# Side-chain replacements in a minibinder for an Rrf2 family regulator

The target was an Rrf2 family transcriptional regulator from Actinomycetota.

Target sequence: MRMSAKAEYAVRAMIQLATVPDGTLVKTDDLAQAQGIPPQFLVDILTNLRTDRLVRSHRGREGGYELARPGKDISIADVLRCIDGPLASVRDIGLGDLPYSGPTAALTDVWRALRASMRSVLEETTLADVATGSLPKHVAQLADDYRKQESQRHGTARTGD

Starting binder sequence: DDYSDEFEKRFLEGSKKSGKPSKEAVLAQLKFFKKLIKRSGGKLLKKAIKRYKFFLKIYKALQ

Modelled complex:
Amino acid sequence: MRMSAKAEYAVRAMIQLATVPDGTLVKTDDLAQAQGIPPQFLVDILTNLRTDRLVRSHRGREGGYELARPGKDISIADVLRCIDGPLASVRDIGLGDLPYSGPTAALTDVWRALRASMRSVLEETTLADVATGSLPKHVAQLADDYRKQESQRHGTARTGD
Amino acid sequence: DDYSDEFEKRFLEGSKKSGKPSKEAVLAQLKFFKKLIKRSGGKLLKKAIKRYKFFLKIYKALQ
Repeated sequence: MRMSAKAEYAVRAMIQLATVPDGTLVKTDDLAQAQGIPPQFLVDILTNLRTDRLVRSHRGREGGYELARPGKDISIADVLRCIDGPLASVRDIGLGDLPYSGPTAALTDVWRALRASMRSVLEETTLADVATGSLPKHVAQLADDYRKQESQRHGTARTGD
Repeated sequence: DDYSDEFEKRFLEGSKKSGKPSKEAVLAQLKFFKKLIKRSGGKLLKKAIKRYKFFLKIYKALQ
């Protein structure tokens, strides 16, 4: 599954908004600068987020943006769905309606397992979790296991990520 | 009041478990909150200053 650049920028913008005290308004330009987001992209992103009630805007010189609810109540998945639509879609067809038969009959459950795995990470990780580095236990464990595997192999290209 | 303490406590706990943030990331937060202070007044100014000082302490500890 591929995350769009727009969705990645949206997640970063929302995490930055999760760092401010309640009631604090953040200017679009300051948000763009803090996260290295092209300002023109960010304007469109914030419009989409506002329409989906993930942020509120206030106009005027002292205006700006804020999260529509606490960062502990907004998941990474909420932001991704706002920008990219449903997670792990298969041809925009409901999983029970996919025409699998014979040797392909089990594919529906493969897709269900993939969605469940994605949801267990993205639905359960909040903006506050990321902003504080206090990830859910199972998410932190998965990330730690991945890092250990990377350090045991020959490096990837130049960085060893 | 309680909001500020909770965020900072969770940030410190996360840093112990997930690894220290980079100097560059903390510097970016300092710049962001410095701008926020210039735009804030009243109770929000006090909270913004508190958060700036929190990140400043972390930045100094990374030196």

All structures and effects described here were predicted by a model and, however plausible, have not been checked by experiment.

## 1. F11L + F33E

With F11L + F33E, the candidate scored below the starting design. In the binder's first helix, Phe11 had rested against target Thr132, whereas Leu11 found no lasting partner. In the second helix, Phe33 had covered target Thr19 and Val20, but Glu33 only grazed Thr19, and the binder shifted. A carboxylate is a poor substitute for a ring on a largely nonpolar patch, though either replacement could have been responsible.

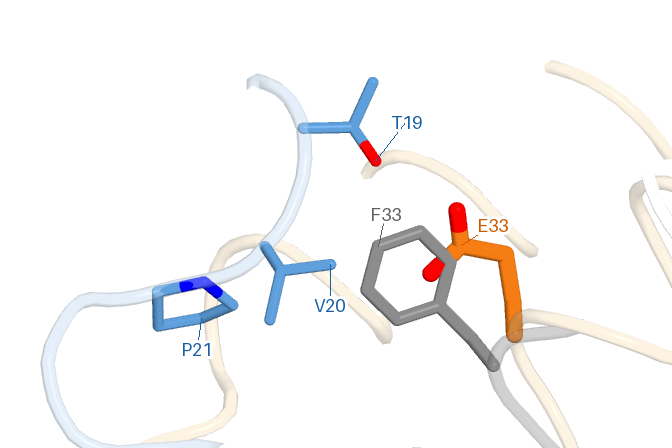
F33E beside target Thr19, Val20 and Pro21, with the old side chain gray, the new one orange and target residues blue. Dashes in these pictures mark polar contacts in a single prediction; only those that persist from model to model count as bonds in the text.

## 2. K35T

K35T left predicted binding essentially unchanged, and the parent was retained. Lys35, in the binder's second helix, had lain against target Asp30 and hydrogen-bonded to Gln33. The shorter threonine kept only the Asp30 contact, suggesting that the hydrogen bond was dispensable.

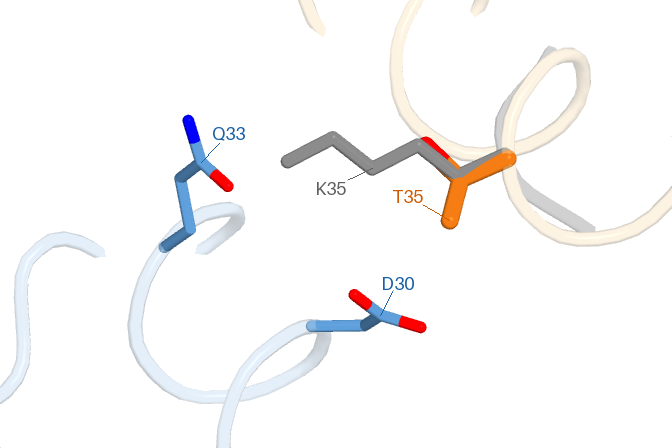
K35T with target Asp30 and Gln33.

## 3. Y3E + K9R

Y3E + K9R made the modelled interaction much stronger, and this candidate became the parent. Near the binder's N terminus, Tyr3 had lain along target Val20, Pro21 and Asp22, hydrogen-bonding to the Val20 backbone. Glu3 touched only Asp22, a residue of like charge, while neither lysine nor arginine at binder position 9 engaged the target steadily.

Elsewhere, the binder's Arg10 gained a side-chain hydrogen bond to the backbone of target Ser134, and its Arg39 lost a close approach to the positive target Lys27. These changes did not readily explain so large a gain, and neither replacement could be credited alone.

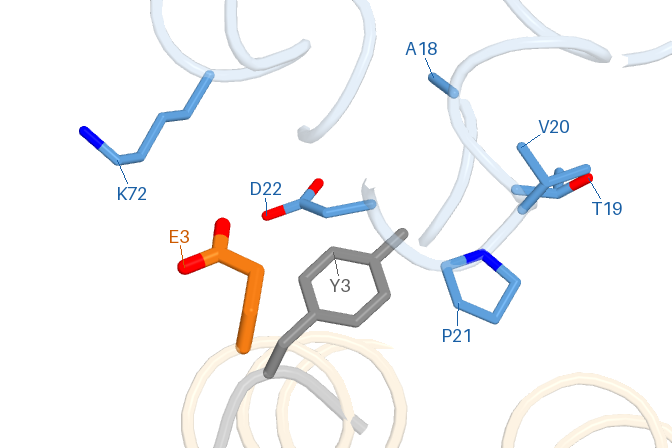
Y3E beside target residues Ala18 to Asp22 and Lys72.

## 4. F11N + R39Y

The predicted effect of F11N + R39Y was strongly negative. The parent's Phe11 had contacted target Thr132, while Arg39, in the second helix, had leaned on target Lys27 and formed a salt bridge with Asp30. The candidate could not be placed reliably, so its contacts were unknown. Giving up a ring and a charge together may have loosened both helices.

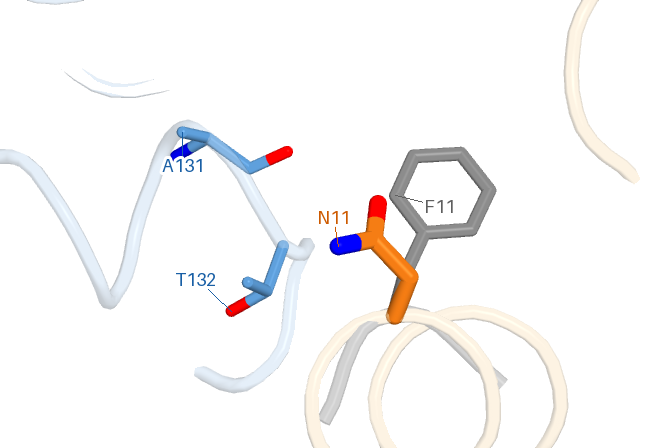
F11N near target Ala131 and Thr132, with the variant laid onto the parent's pose.

## 5. E3F

E3F was expected to hurt binding. Phenylalanine removed the like-charge pairing between binder Glu3 and target Asp22, but made no persistent contact of its own. Relieving that apparent repulsion was therefore not enough, perhaps because a purely hydrophobic ring had little to offer beside an acidic loop residue.

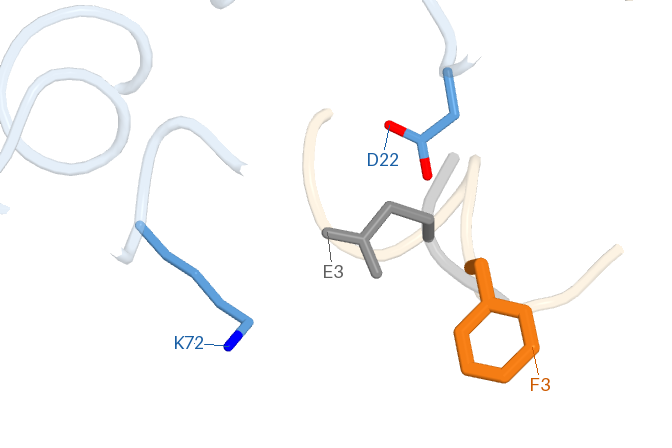
E3F with target Asp22 and Lys72.

## 6. F11N

On its own, F11N scored far below the parent. The small, polar asparagine lost the ring's contact with target Thr132, and the binder moved. Its neighbour Arg10 lost both Thr132 and the salt bridge to target Asp129, while binder Lys17 came up against the like-charged target Arg147. The ring at position 11 thus appeared to help seat the first helix, and its loss could have accounted for much of the drop in candidate 4.

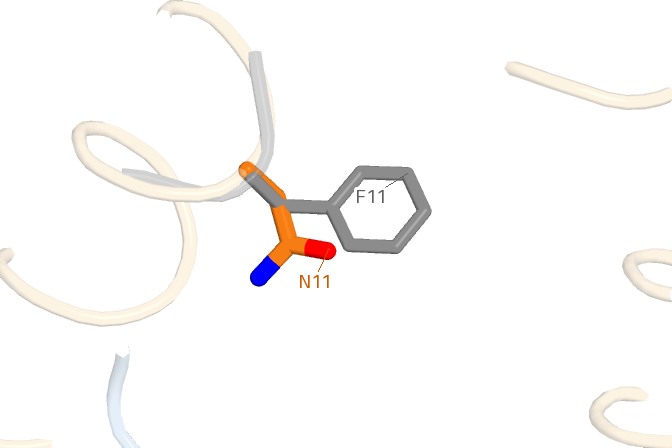
F11N with the old binder laid onto the new pose and no target residue near enough to draw.

## 7. G14T

G14T was predicted to impair binding severely. Gly14, in the binder's first helix, had just skimmed target Thr132, Gly133 and Ser134. Threonine pressed against Gly133, and farther away binder Arg39 again approached target Lys27. The helix probably passed too close to the target backbone here to accommodate a branched side chain, so the added contact may really have been crowding.

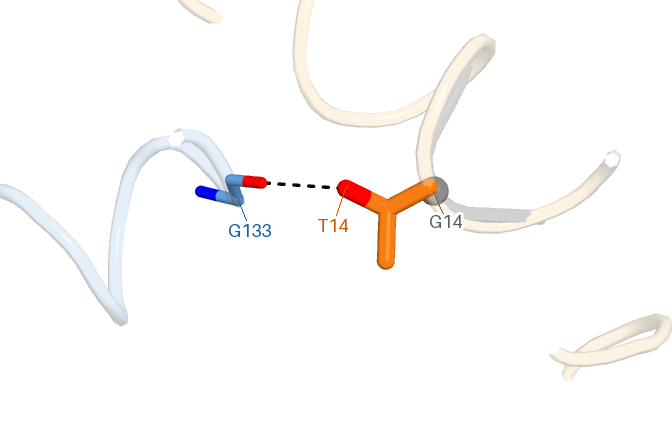
G14T with target Gly133.

## 8. G14S + R39Y

The modelled interaction became much weaker with G14S + R39Y. Binder Ser14 had no stable contact with the target, and Tyr39 kept neither the arginine's contact with target Lys27 nor its salt bridge to Asp30. The pose shifted, separating binder Arg10 from target Asp129 and Thr132, and new hydrogen bonds to the backbone of target Thr132 and Gly133 did not compensate. Even serine may have been too large at position 14, but the simultaneous loss of Arg39 left that uncertain.

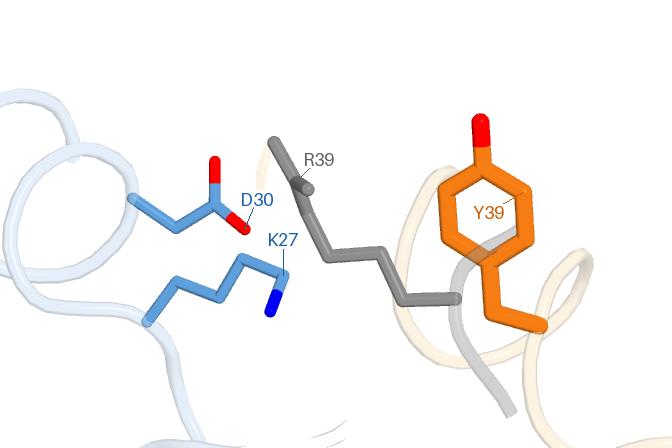
R39Y with target Lys27 and Asp30.

## 9. K35W

K35W had a negative predicted effect. Binder Lys35 had hydrogen-bonded to target Gln33, and tryptophan established nothing in its place. Threonine had surrendered the same bond without penalty, so the likelier problem was a bulky ring that failed to settle against this polar stretch of the target.

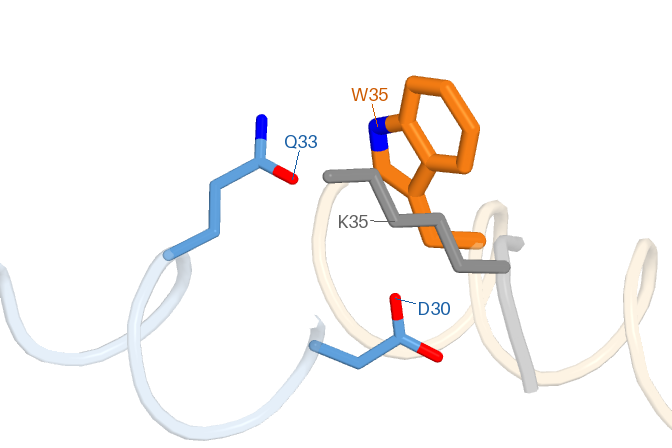
K35W with target Asp30 and Gln33.

## 10. F11Y

F11Y was predicted to improve binding and was carried forward into the new parent. Binder Tyr11 lay against target Thr132 just as phenylalanine had, preserving the contact that leucine and asparagine had lost. No hydrogen bond to the target appeared for the added hydroxyl, and the only other gain was the like-charge approach of binder Arg39 to target Lys27. The contacts did not explain tyrosine's advantage.

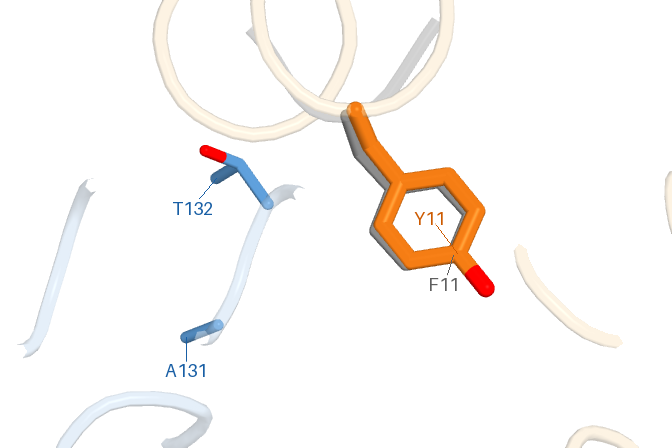
F11Y with target Ala131 and Thr132.

## 11. Y11S + R39I

Y11S + R39I scored far below the parent. Binder Ser11 scarcely reached target Thr132, and Ile39 lost both the contact with target Lys27 and the salt bridge to Asp30. Binder Lys35 traded its hydrogen bond with target Gln33 for a salt bridge to Asp30, without rescuing the candidate. The result fitted a need for a ring at position 11, although the two replacements could not be separated.

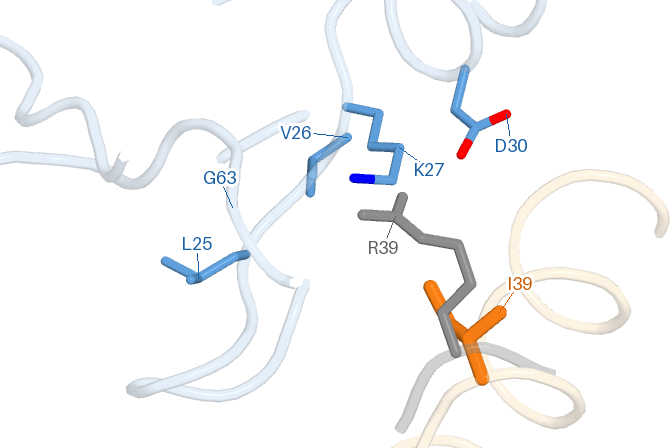
R39I among target Leu25, Val26, Lys27, Asp30 and Gly63.

## 12. E3P + K35H

Together, E3P + K35H weakened the modelled interaction. In this parent, binder Glu3 had touched target Pro21 and Asp22 and hydrogen-bonded to the Asp22 backbone. Proline still touched Asp22 but had no side-chain group for such a bond. Binder His35 only brushed target Asp30 and Gln33, losing the lysine's hydrogen bond. Either loss might have mattered, and extra contacts from binder Phe7 to target Thr19 and Ala131 did not offset them.

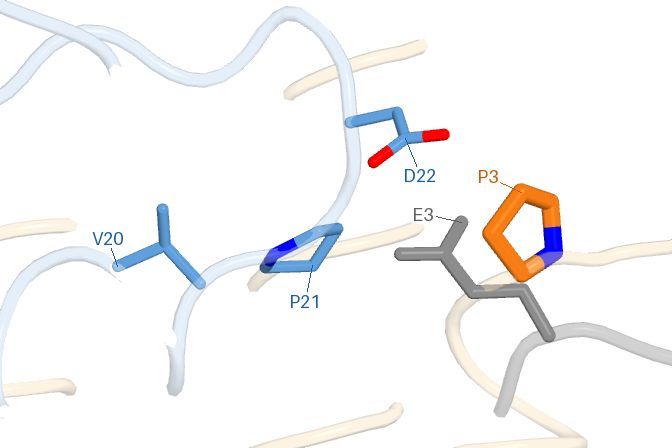
E3P beside target Val20, Pro21 and Asp22.

## 13. F7Y + K17R

F7Y + K17R, both in the first helix, was expected to hurt binding. Binder Phe7 had contacted target Thr132, and tyrosine added Thr19 and Ala131, with a hydrogen bond to the Ala131 backbone. Binder Lys17 had been unengaged, whereas arginine reached target Ser134 and bonded to the Leu135 backbone. Meanwhile, binder Glu3 lost target Pro21 and its hydrogen bond to Asp22. The new interactions may have come at the expense of the helix's N-terminal seating.

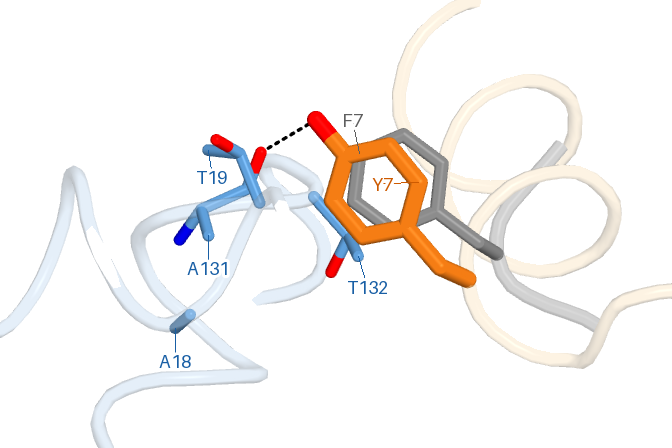
F7Y with target Ala18, Thr19, Ala131 and Thr132.

## 14. R10K + R51E

R10K + R51E had a strongly negative predicted effect, and no trustworthy pose emerged. The parent's Arg10 had formed a salt bridge with target Asp129, touched Thr132 and hydrogen-bonded to the Ser134 backbone. Arg51, in the binder's third helix, had rested on target Pro21 and hydrogen-bonded to the Thr19 backbone. Lysine conserved the charge at position 10, whereas glutamate reversed it at 51 and could not donate a hydrogen bond to a backbone carbonyl, making R51E the more drastic change chemically.

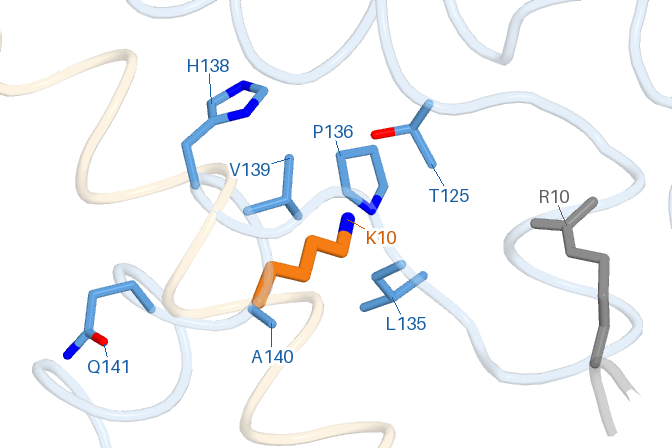
R10K near target Thr125, Leu135, Pro136 and His138 to Gln141, with the variant laid onto the parent's pose.

## 15. K17R + S18N

K17R + S18N was expected to help, and the candidate became the parent. Where binder Lys17 had lacked a steady partner, arginine lay against target Ala140, hydrogen-bonded to its backbone and formed a salt bridge with Asp144, despite the nearby positive Arg147. Binder Ser18 had only grazed target Gly133, but the longer asparagine hydrogen-bonded to its backbone.

These gains apparently outweighed the loss of the salt bridge from binder Arg39 to target Asp30 and of the contact from binder Leu44 to target Thr24. Arg17 had found different partners in candidate 13, so the benefit could be assigned only to the pair.

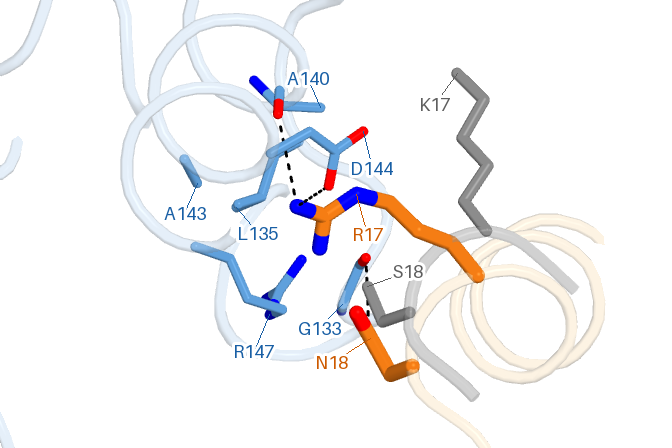
K17R + S18N with target Gly133, Leu135, Ala140, Ala143, Asp144 and Arg147.

## 16. R10K

R10K alone scored about level with the parent, which was retained. Binder Lys10 still touched target Thr132 but gave up the salt bridge to Asp129 and the hydrogen bond to Ser134. Those interactions seemed less important than they looked. This pointed toward R51E as the main problem in candidate 14, although the parents differed.

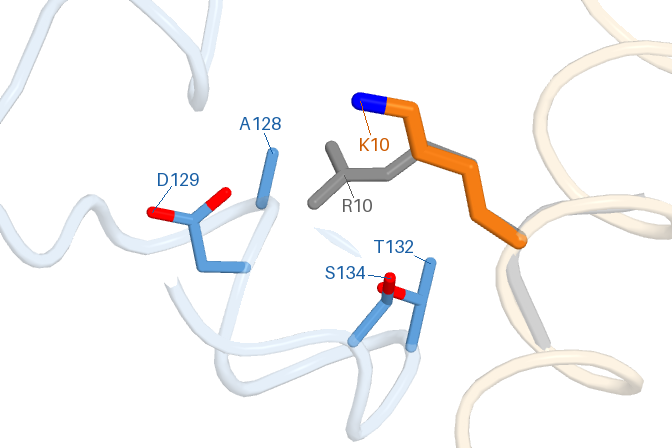
R10K with target Ala128, Asp129, Thr132 and Ser134.

## What the predictions favor

The best design was candidate 15, carrying Y3E + K9R + F11Y + K17R + S18N. It scored far above the starting design, with a confidently predicted interface.

Final binder sequence: DDESDEFERRYLEGSKRNGKPSKEAVLAQLKFFKKLIKRSGGKLLKKAIKRYKFFLKIYKALQ

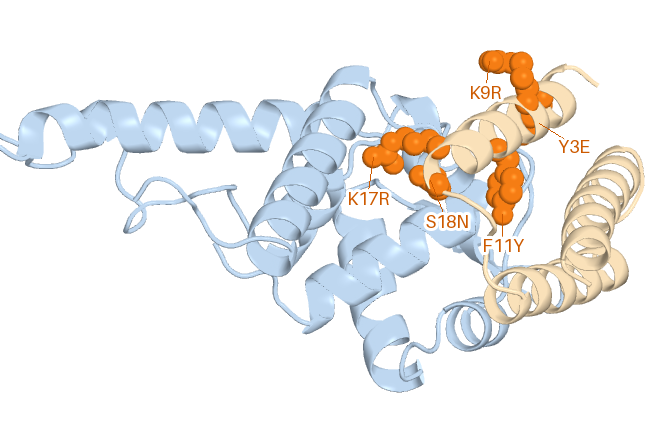
The final complex, with the target pale blue, the binder pale orange and side chains that differ from the start as orange spheres.

Along the binder's first helix, the predictions favored an aromatic ring at position 11 against target Thr132, preferably tyrosine, and glycine at 14 beside target Gly133. Asparagine at 11 and threonine at 14 were each very costly. Glu3 was preferred to phenylalanine beside target Pro21 and Asp22, and position 10 accepted arginine or lysine. Arg17 and Asn18 were favored as a pair, reaching target Asp144 and the backbone of Ala140 and Gly133.

In the second helix, Phe32, Phe33 and Leu36 formed a hydrophobic face around target Val20, and Gln29 hydrogen-bonded to target Gln16, though none was tested alone. Position 35 tolerated lysine or threonine, while tryptophan was disfavored. Binder Arg39 finished with hydrogen bonds to the backbone of target Leu25, Glu62 and Gly63, and binder Arg51 with one to that of target Thr19. Every candidate that replaced either arginine fared much worse, always alongside another change, so the predictions cautiously favored keeping both.